# Nanobody substitutions against a luciferase-like monooxygenase

The target is a luciferase-like monooxygenase from Actinomycetes.

Target sequence: MYSRRHIDLLRVVSADVVVAEDEATARELATGYGLWVRSIRSGEGAIPFPTPDEARAHHWSAADRELVADRTQTQFVGSPAGVADQLEVLRDATGADELLITTITHDHADRVRSYELLAEEWARR

Starting nanobody binder, numbered sequentially along the chain: QVQLQESGGGLVQPGGSLRLSCAASGTPISVFSTGWYRQAPGKERELVASINFNGTIDYAESVEGRFTISRDNVKNTLYLQMNSLKPEDTAMYYCRDFILDSWGQGTQVTVSS

This is the structural model for those sequences.
């Protein structure tokens, strides 16, 4: 007979991130995130992650903004140090025991680089 | 967790200005991604302005250039400065914290001649 203290007390919080060498590059890489989330939630099925130009061309209605706000307002985008600082804030504010990190970008190489940069920074802390 | 309380609404003529405040208690507002929503009668709630924890600001197209979101970490307060108000800005205005998914009670803004 197991105590209800076991697995039920583990809090895992998900965080979507985009990390690059500098904040401007990271913001550019992340431009398509809102439109990508919209495609999933609107019932159209997930589109390929947009290029920045495709994302900037999209006209945002109030309804579409609300549809994605919870994700776009909680995405962590920036330099390795900046994002890691924000993730520590998230952990503390939510009481998370673990953070589950996800990343999506247009180019796979940028996705890999984002994980590498974050992992290197996190290891120093 | 966090409690949010709006104030500053009221009746104003078209072209007028109001400054809304959202006082936070519990957790410092500087650690939050926060925003202002509005809801007019019979309409869905819409995001009007947001500021995330790294300071990135976004506005709905309908208010850009007229509204300014800001926060004061010393007073633990989020603000919405509303200028050049129009009748279509009439709504109940709410502040929201996206991280803890907390909402204030709302403050009414009425723009009428």
């Amino acid at each position: 007979m197991y105590s209800r203290r076991h697995i039920d007390l583990l809090r895992v919080v998900s965080a979507d991130v985009v990390v690059a060498e500098d904040e401007a590059t990271a913001r550019e890489l992340a431009t398509g995130y809102g439109l990508w989330v919209r495609s999933i939630r609107s019932g159209e099925g997930a589109i390929p992650f947009p290029t920045p130009d495709e994302a900037r061309a999209h006209h945002w209605s109030a309804a579409d903004r609300e549809l994605v706000a919870d994700r776009t307002q909680t995405q962590f985008v920036g330099s390795p140090a900046g994002v890691a600082d924000q993730l520590e804030v998230l952990r503390d504010a939510t009481g998370a025991d673990e953070l589950l990190i996800t990343t999506i970008t247009h180019d796979h190489a940028d996705r890999v680089r984002s994980y590498e940069l974050l992992a290197e920074e996190w290891a120093r802390r | 967790q966090v409690q949010l309380q709006e104030s500053g609404g009221g009746l104003v003529q078209p072209g007028g200005s109001l400054r809304l405040s959202c006082a936070a208690s519990g957790t410092p507002i500087s650690v939050f991604s926060t925003g202002w929503y509005r809801q007019a009668p019979g309409k869905e709630r819409e995001l009007v302005a947001s500021i995330n924890f790294n300071g990135t600001i976004d506005y709905a197209e309908s208010v850009e250039g007229r509204f300014t979101i800001s926060r004061d970490n010393v007073k633990n307060t989020l603000y919405l400065q509303m200028n050049s108000l129009k009748p279509e800005d009439t709504a109940m205005y709410y502040c929201r914290d996206f991280i803890l998914d907390s909402w204030g009670q709302g403050t009414q803004v009425t723009v009428s001649s």

Every structure here, and every gain, loss or tie in binding, is computed rather than measured.

## 1. P28G/L100F

The binder's P28, in CDR1, has no steady contact, and its L100, in CDR3, grazes target A93. Is P28G/L100F predicted to be enhancing, neutral or detrimental for affinity?

Enhancing, so this variant becomes the parent, the design on which further substitutions are made. F100 rests against target T94 and G28 brushes A93. The ring may cover this helical surface better, or glycine may relax the loop.

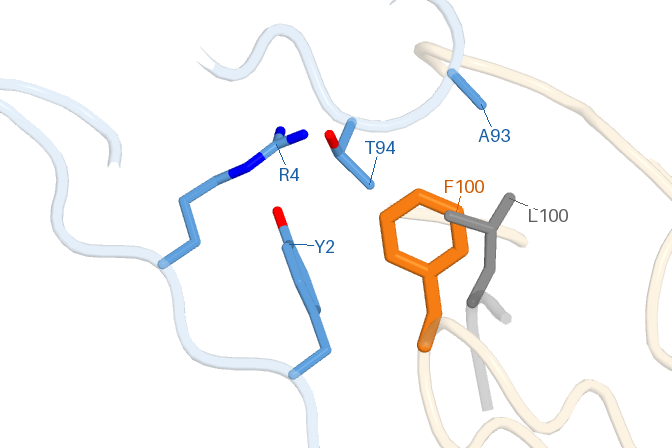
L100F near target A93 and T94, with the old side chain gray, the new one orange and target residues blue. Each close-up shows one of several predicted models, with close polar atoms joined by dashes; the text counts only contacts that most of the models share.

## 2. D58E/F98L

D58 in the binder's CDR2 forms a salt bridge with target R65, while F98 in CDR3 lies against target A69, D70 and Q73. Which is predicted to bind more strongly, D58E/F98L or the parent?

The parent, by far. The variant cannot be placed confidently on the target. Glutamate keeps the charge but lengthens its reach, while leucine gives up a flat ring, and either could matter.

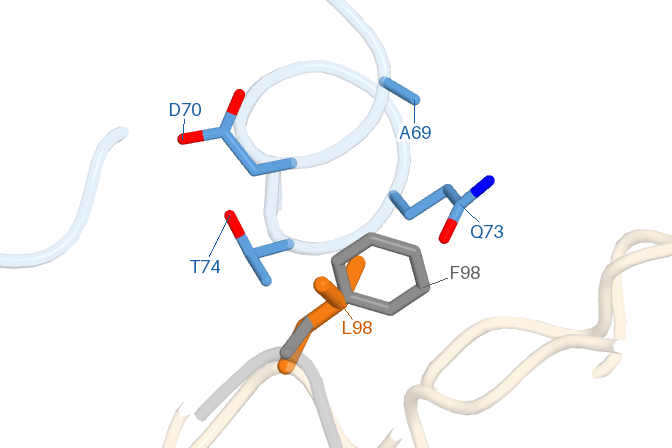
F98L with target A69, D70, Q73 and T74.

## 3. S33T/N54Y

The binder's S33 (CDR1) and N54 (CDR2) hydrogen-bond to the target backbone at Q73 and V77, respectively. Is S33T/N54Y predicted to improve on the parent?

No, it is a step backward. T33 adds a bond to target Q73, and Y54 leans on target F76, V77 and Q86. However, the V77 bond and binder D58's salt bridge disappear, perhaps outweighing the added surface.

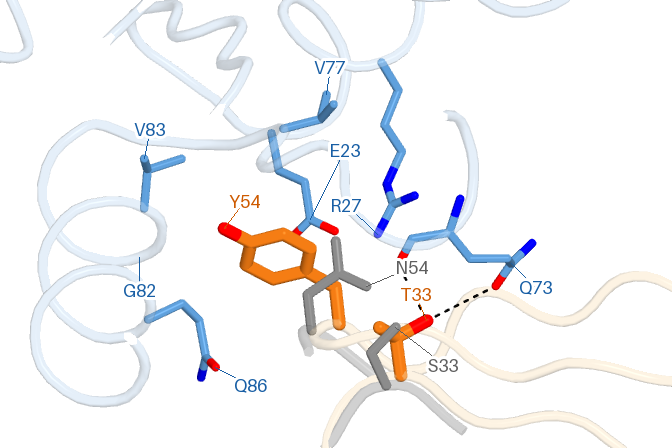
N54Y and S33T with target Q73, V77 and Q86.

## 4. G28A/I99T

Binder G28 skims target A93, and I99 in CDR3 sits against target L90. Is G28A/I99T worth making?

Probably not, as binding is predicted to fall. A28 finds no steady partner, T99 only grazes target T74 and L90, and the binder loses its links to target R27 and R65. A smaller, polar side chain plausibly suits the greasy L90 less well.

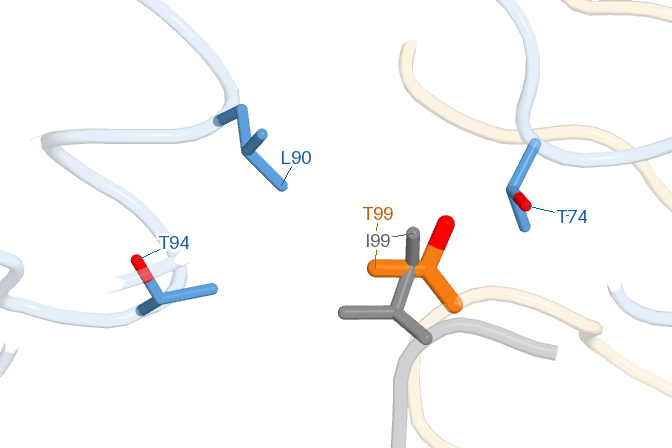
I99T with target T74, L90 and T94.

## 5. S50Y/F98S

S50 in the binder's CDR2 hydrogen-bonds to target Q73, which binder F98 touches along with A69 and D70. True or false: S50Y/F98S changes predicted binding very little.

False, it deteriorates sharply, and no reliable pose emerges. Tyrosine may crowd target Q73 from one side while serine leaves a gap on the other.

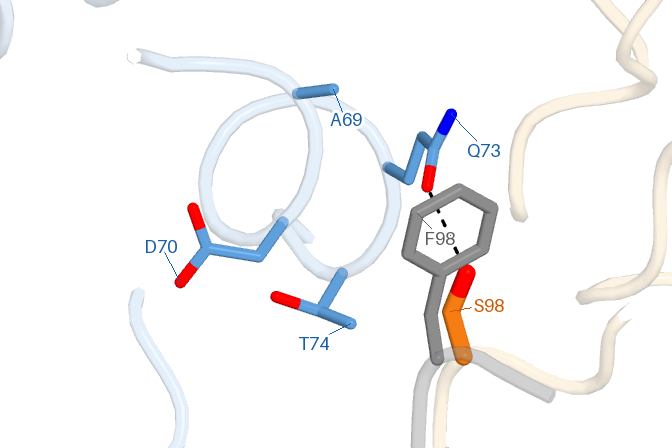
F98S with target A69, D70, Q73 and T74.

## 6. G28L/F100T

Binder G28 lightly touches target A93, and F100 rests on target T94. Does G28L/F100T reduce predicted binding?

Yes, greatly, leaving the binder's position uncertain. This pair changes both sites from variant 1, adding bulk at 28 and removing the ring at 100. Either might disturb the fit against this helix.

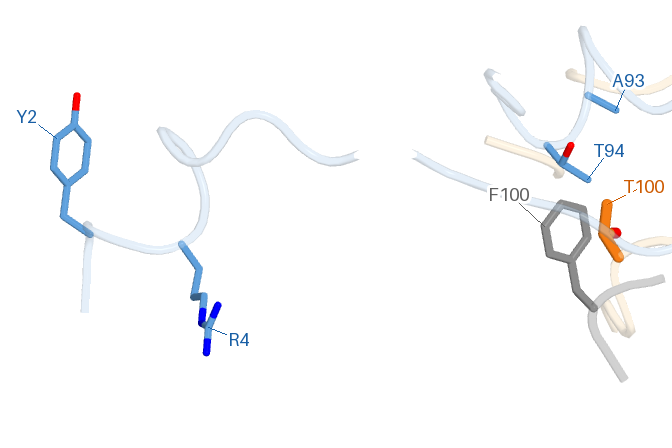
F100T near target A93 and T94.

## 7. F53S/F98I

The binder's F53, in CDR2, contacts target F76 and Q86, while F98 covers target A69, D70 and Q73. How would you classify the predicted effect of F53S/F98I?

Strongly detrimental, with no dependable model of the complex. Both patches lose an aromatic ring, probably sacrificing buried surface. Isoleucine is hydrophobic, but its branched shape may be a poor replacement for a flat face.

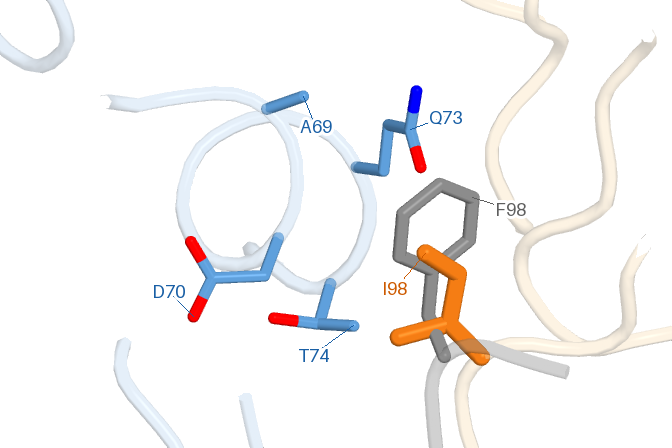
F98I with target A69, D70, Q73 and T74.

## 8. N54W/I99L

Binder N54 bonds to the backbone of target V77, and I99 meets target L90. How does N54W/I99L rank against the parent in predicted binding?

The parent is much stronger. Yet W54 keeps the V77 bond and spreads over target F76, V77, G78, G82 and V83, while L99 still meets L90. These contacts do not explain the loss, and they show that touching more of the target need not help.

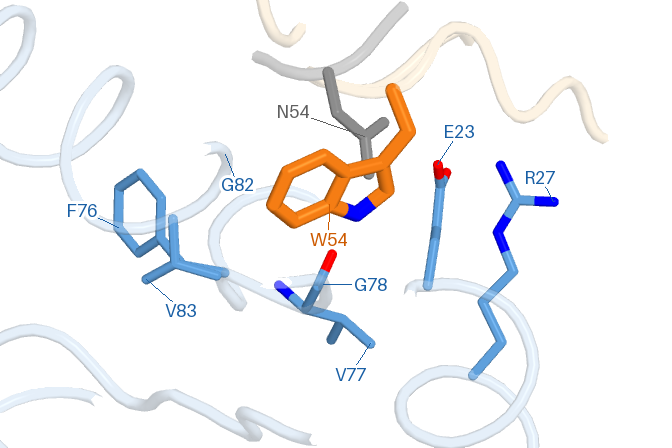
N54W with target F76, V77, G78, G82 and V83.

## 9. G28I/I99L

In the parent, G28 brushes target A93 and I99 lies against target L90. Would G28I/I99L be a predicted improvement?

No, it is a large step backward. I28 has no lasting contact, L99 stays on target L90, and binder F98 slips off target D70. I99L is common to this loss and the previous one, hinting that branching close to the backbone matters at 99, though it is never tested alone.

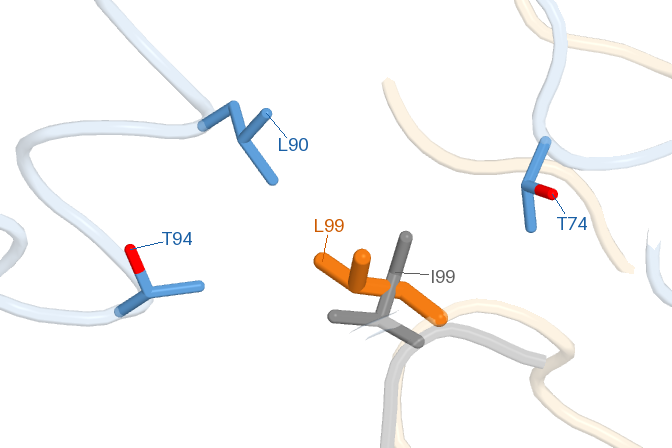
I99L with target T74, L90 and T94.

## 10. S33T/F98Y

Binder S33 bonds to the backbone of target Q73, and F98 spans target A69, D70 and Q73. Is there anything to gain from S33T/F98Y?

Not for binding: little change is expected, and the parent stays. T33 keeps the backbone bond and adds another to target Q73, while Y98 holds A69 and Q73 but not D70. Unlike leucine, serine and isoleucine, tyrosine preserves the ring at 98, which may explain why it is tolerated.

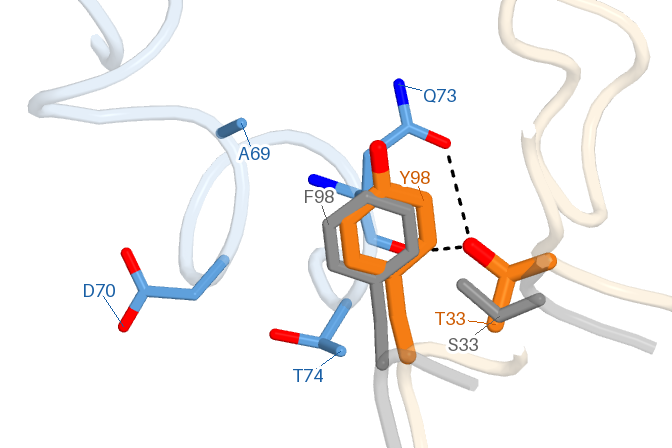
F98Y and S33T with target A69, D70, Q73 and T74.

## 11. S33G/I99V

The binder's S33 hydroxyl reaches the target backbone at Q73, and I99 leans on target L90. True or false: S33G/I99V leaves predicted binding about the same.

False, it weakens. G33 loses the bond and merely skims target Q73, and V99 makes light contact with target T74, L90 and T94. Binder N54 gains a bond to target Q86, but trimming both side chains may leave this fit too loose.

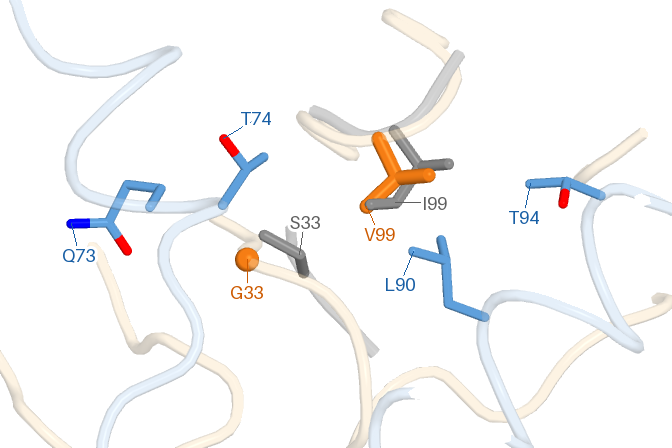
I99V and S33G with target Q73, T74, L90 and T94.

## 12. N54M/F100L

Binder N54 hydrogen-bonds to target V77's backbone, and F100 sits on target T94. Does N54M/F100L lower predicted binding?

Yes, it does. M54 only brushes target E23, V77 and Q86, and L100 only grazes target A93 and T94. Binder T56 also loses its bond to target R27. Methionine cannot copy asparagine's hydrogen bonding, and leucine offers less surface than phenylalanine, so both could contribute.

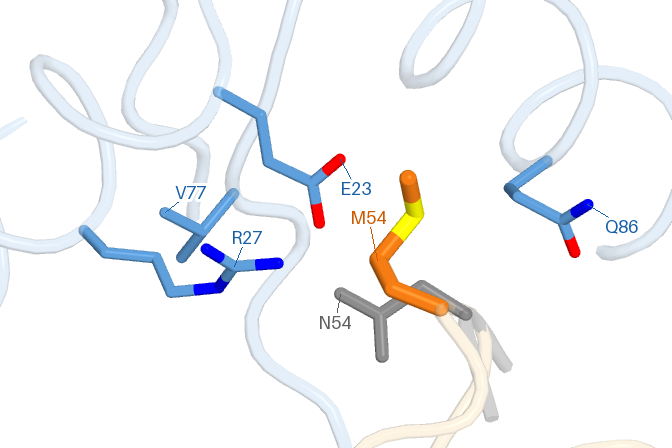
N54M with target E23, R27, V77 and Q86.

## 13. S30I/R96N

S30 in the binder's CDR1 has no regular partner, while R96 in CDR3 forms a salt bridge with target E66. Is the predicted effect of S30I/R96N enhancing, neutral or detrimental?

Detrimental by a wide margin, with no convincing pose. Short, neutral asparagine cannot supply the salt bridge. That is the likelier cause, although an effect of I30 on its loop cannot be excluded.

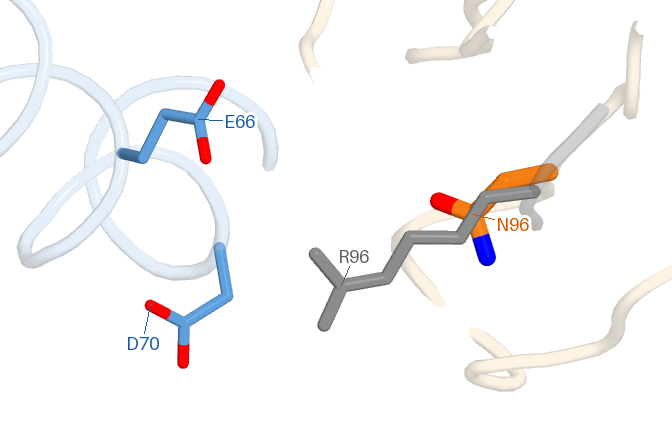
R96N with target E66 and D70.

## 14. F53I/I57L

Binder F53 lies against target F76 and Q86, and I57, also in CDR2, makes no steady contact. Which has the stronger predicted binding, F53I/I57L or the parent?

The variant, which becomes the new parent. I53 nestles against target T74, Q75 and F76, and its backbone hydrogen-bonds to Q73's backbone and to Q86. Binder N54 gains a bond to target Q75's backbone and settles against F76 and V77.

The smaller side chain may let CDR2 draw closer to the target strand. L57 stays out of contact, but could help indirectly.

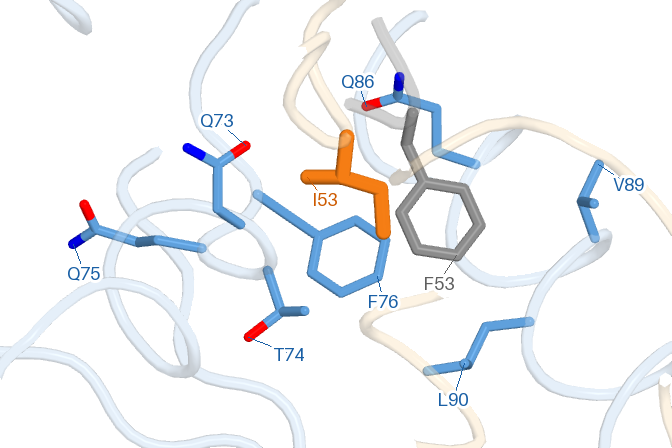
F53I with target Q73, T74, Q75, F76 and Q86.

## 15. I53Y/D58Q

Binder I53 fits against target T74 to F76 and bonds through its backbone to Q73 and Q86, while D58 pairs with target R65. Is I53Y/D58Q predicted to be an improvement?

No, it is far weaker. Y53 bonds to the target backbone at Q75 and V77, but I53's backbone bonds vanish, as does binder N54's bond to Q75. Neutral Q58 forms no salt bridge and just brushes target Q73. The ring may undo CDR2's close approach, with the lost charge adding to the cost.

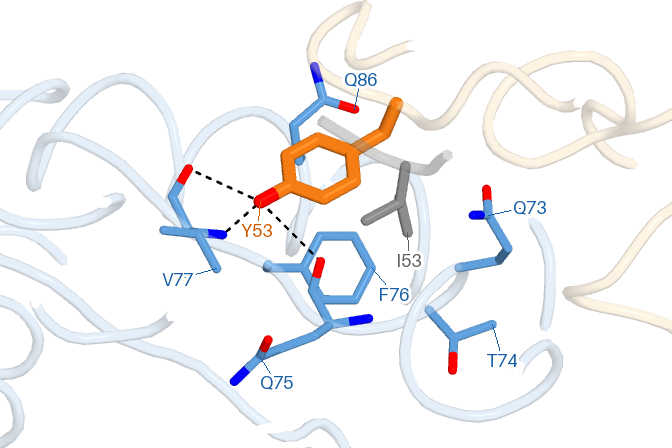
I53Y with target Q73, Q75, F76, V77 and Q86.

## 16. G28L/I51A

Binder G28 skims target D92 and A93, and I51 in CDR2 grazes target Q73. Is G28L/I51A worth a try?

Probably not, since predicted binding drops steeply. L28 reaches target V89 and A51 still grazes Q73, but binder I53 and N54 lose their bonds to the target backbone at Q73 and Q75. Leucine may shift the binder, or alanine may remove support from CDR2.

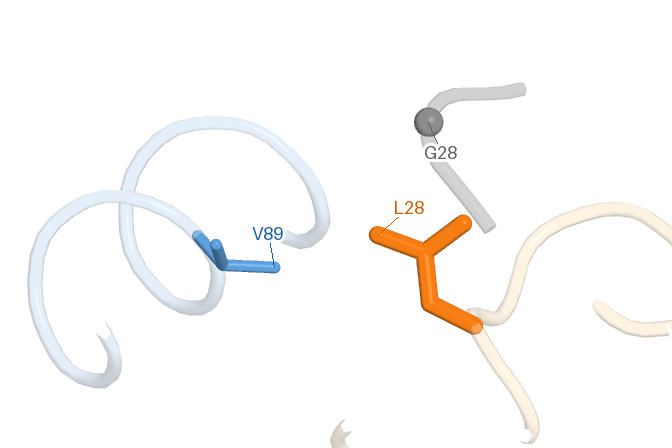
G28L beside target V89, with the old binder laid onto the new pose.

## 17. N52T/F98S

N52 in the binder's CDR2 presses against target Q73 and bonds to it through its own backbone, while F98 covers target A69 and Q73. True or false: N52T/F98S has little effect on predicted binding.

False, it falls heavily, and the pose becomes unreliable. Every variant lacking a ring at 98 has behaved this way. That suggests an anchoring role, though each carries a second substitution.

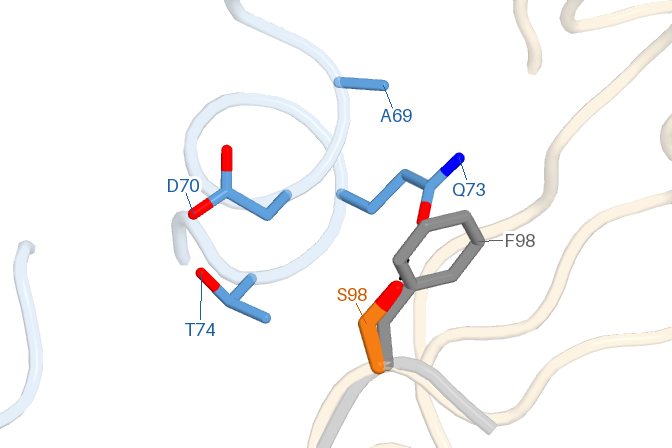
F98S with target A69, D70, Q73 and T74.

## 18. N54I/I99T

Binder N54 bonds to the target backbone at Q75 and V77, and I99 contacts target T74 and L90. Does N54I/I99T reduce predicted binding?

Yes, it reduces it. I54 lies against target F76 and V77, but its side chain cannot hydrogen-bond, and T99 touches T74 and L90 only lightly. The pair seems to put nonpolar atoms where polar ones are useful, and the reverse.

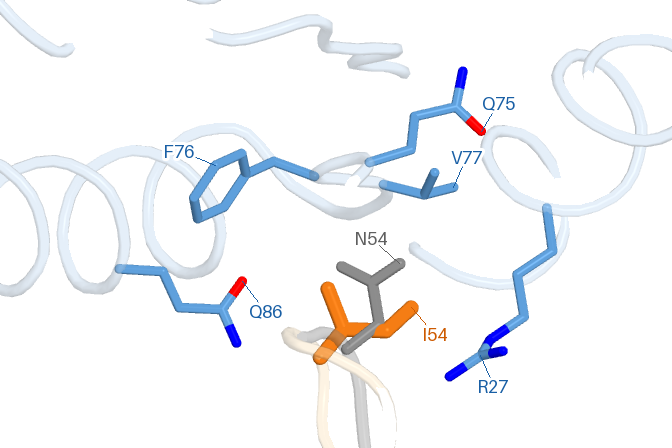
N54I with target Q75, F76, V77 and Q86.

## 19. S33A/I99V

Binder S33 bonds to target Q73's backbone, and I99 rests against target T74 and L90. How would you classify the predicted effect of S33A/I99V?

Enhancing, and the variant replaces the parent. A33 gives up the bond and brushes target Q73 and T74, while V99 lightly touches T74, L90 and T94. These lighter contacts do not explain the gain. I99V also appears in the weaker variant 11, so alanine in place of glycine at 33, or the altered CDR2, may make the difference.

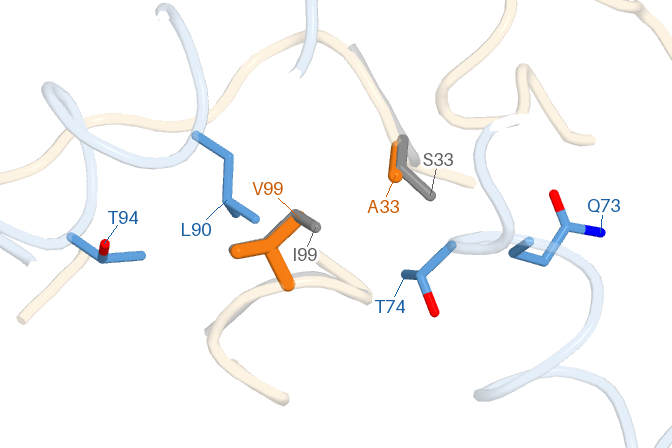
I99V and S33A with target Q73, T74, L90 and T94.

## What this target wants from a binder

The best design is variant 19, carrying P28G/S33A/F53I/I57L/I99V/L100F. It is predicted to bind far better than the starting nanobody, with a confidently modelled interface.

Its sequence: QVQLQESGGGLVQPGGSLRLSCAASGTGISVFATGWYRQAPGKERELVASININGTLDYAESVEGRFTISRDNVKNTLYLQMNSLKPEDTAMYYCRDFVFDSWGQGTQVTVSS

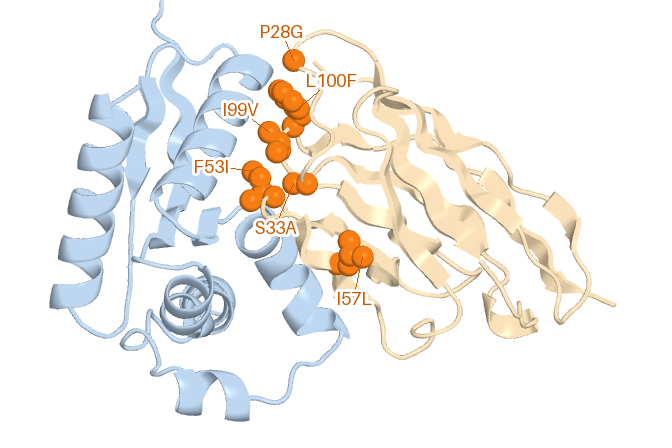
The whole final complex, with the target pale blue, the binder pale orange and side chains that differ from the start as orange spheres.

Along the target helix bearing E66, A69 and Q73, the predictions favor an aromatic ring at binder 98, either phenylalanine or tyrosine. They also favor keeping binder R96 and Y37, which engage target E66 through a salt bridge and a hydrogen bond, and S50 and N52 around target Q73. Small residues suit binder 33, where the best design has alanine and needs no hydrogen bond.

At target T74 to V77, they favor compact, hydrophobic I53 beside polar N54, which bonds to the target backbone. Against target V89 to T94, they favor hydrophobic cover from binder F32 and F100, with valine or isoleucine at 99 and glycine at 28.

The predictions argue against losing the ring at 98 or the charge at 96, enlarging 28, shrinking 100, putting large or greasy residues at 54, and using leucine or threonine at 99. Because every substitution comes paired with another, these preferences remain inferences, best supported where they recur with different partners.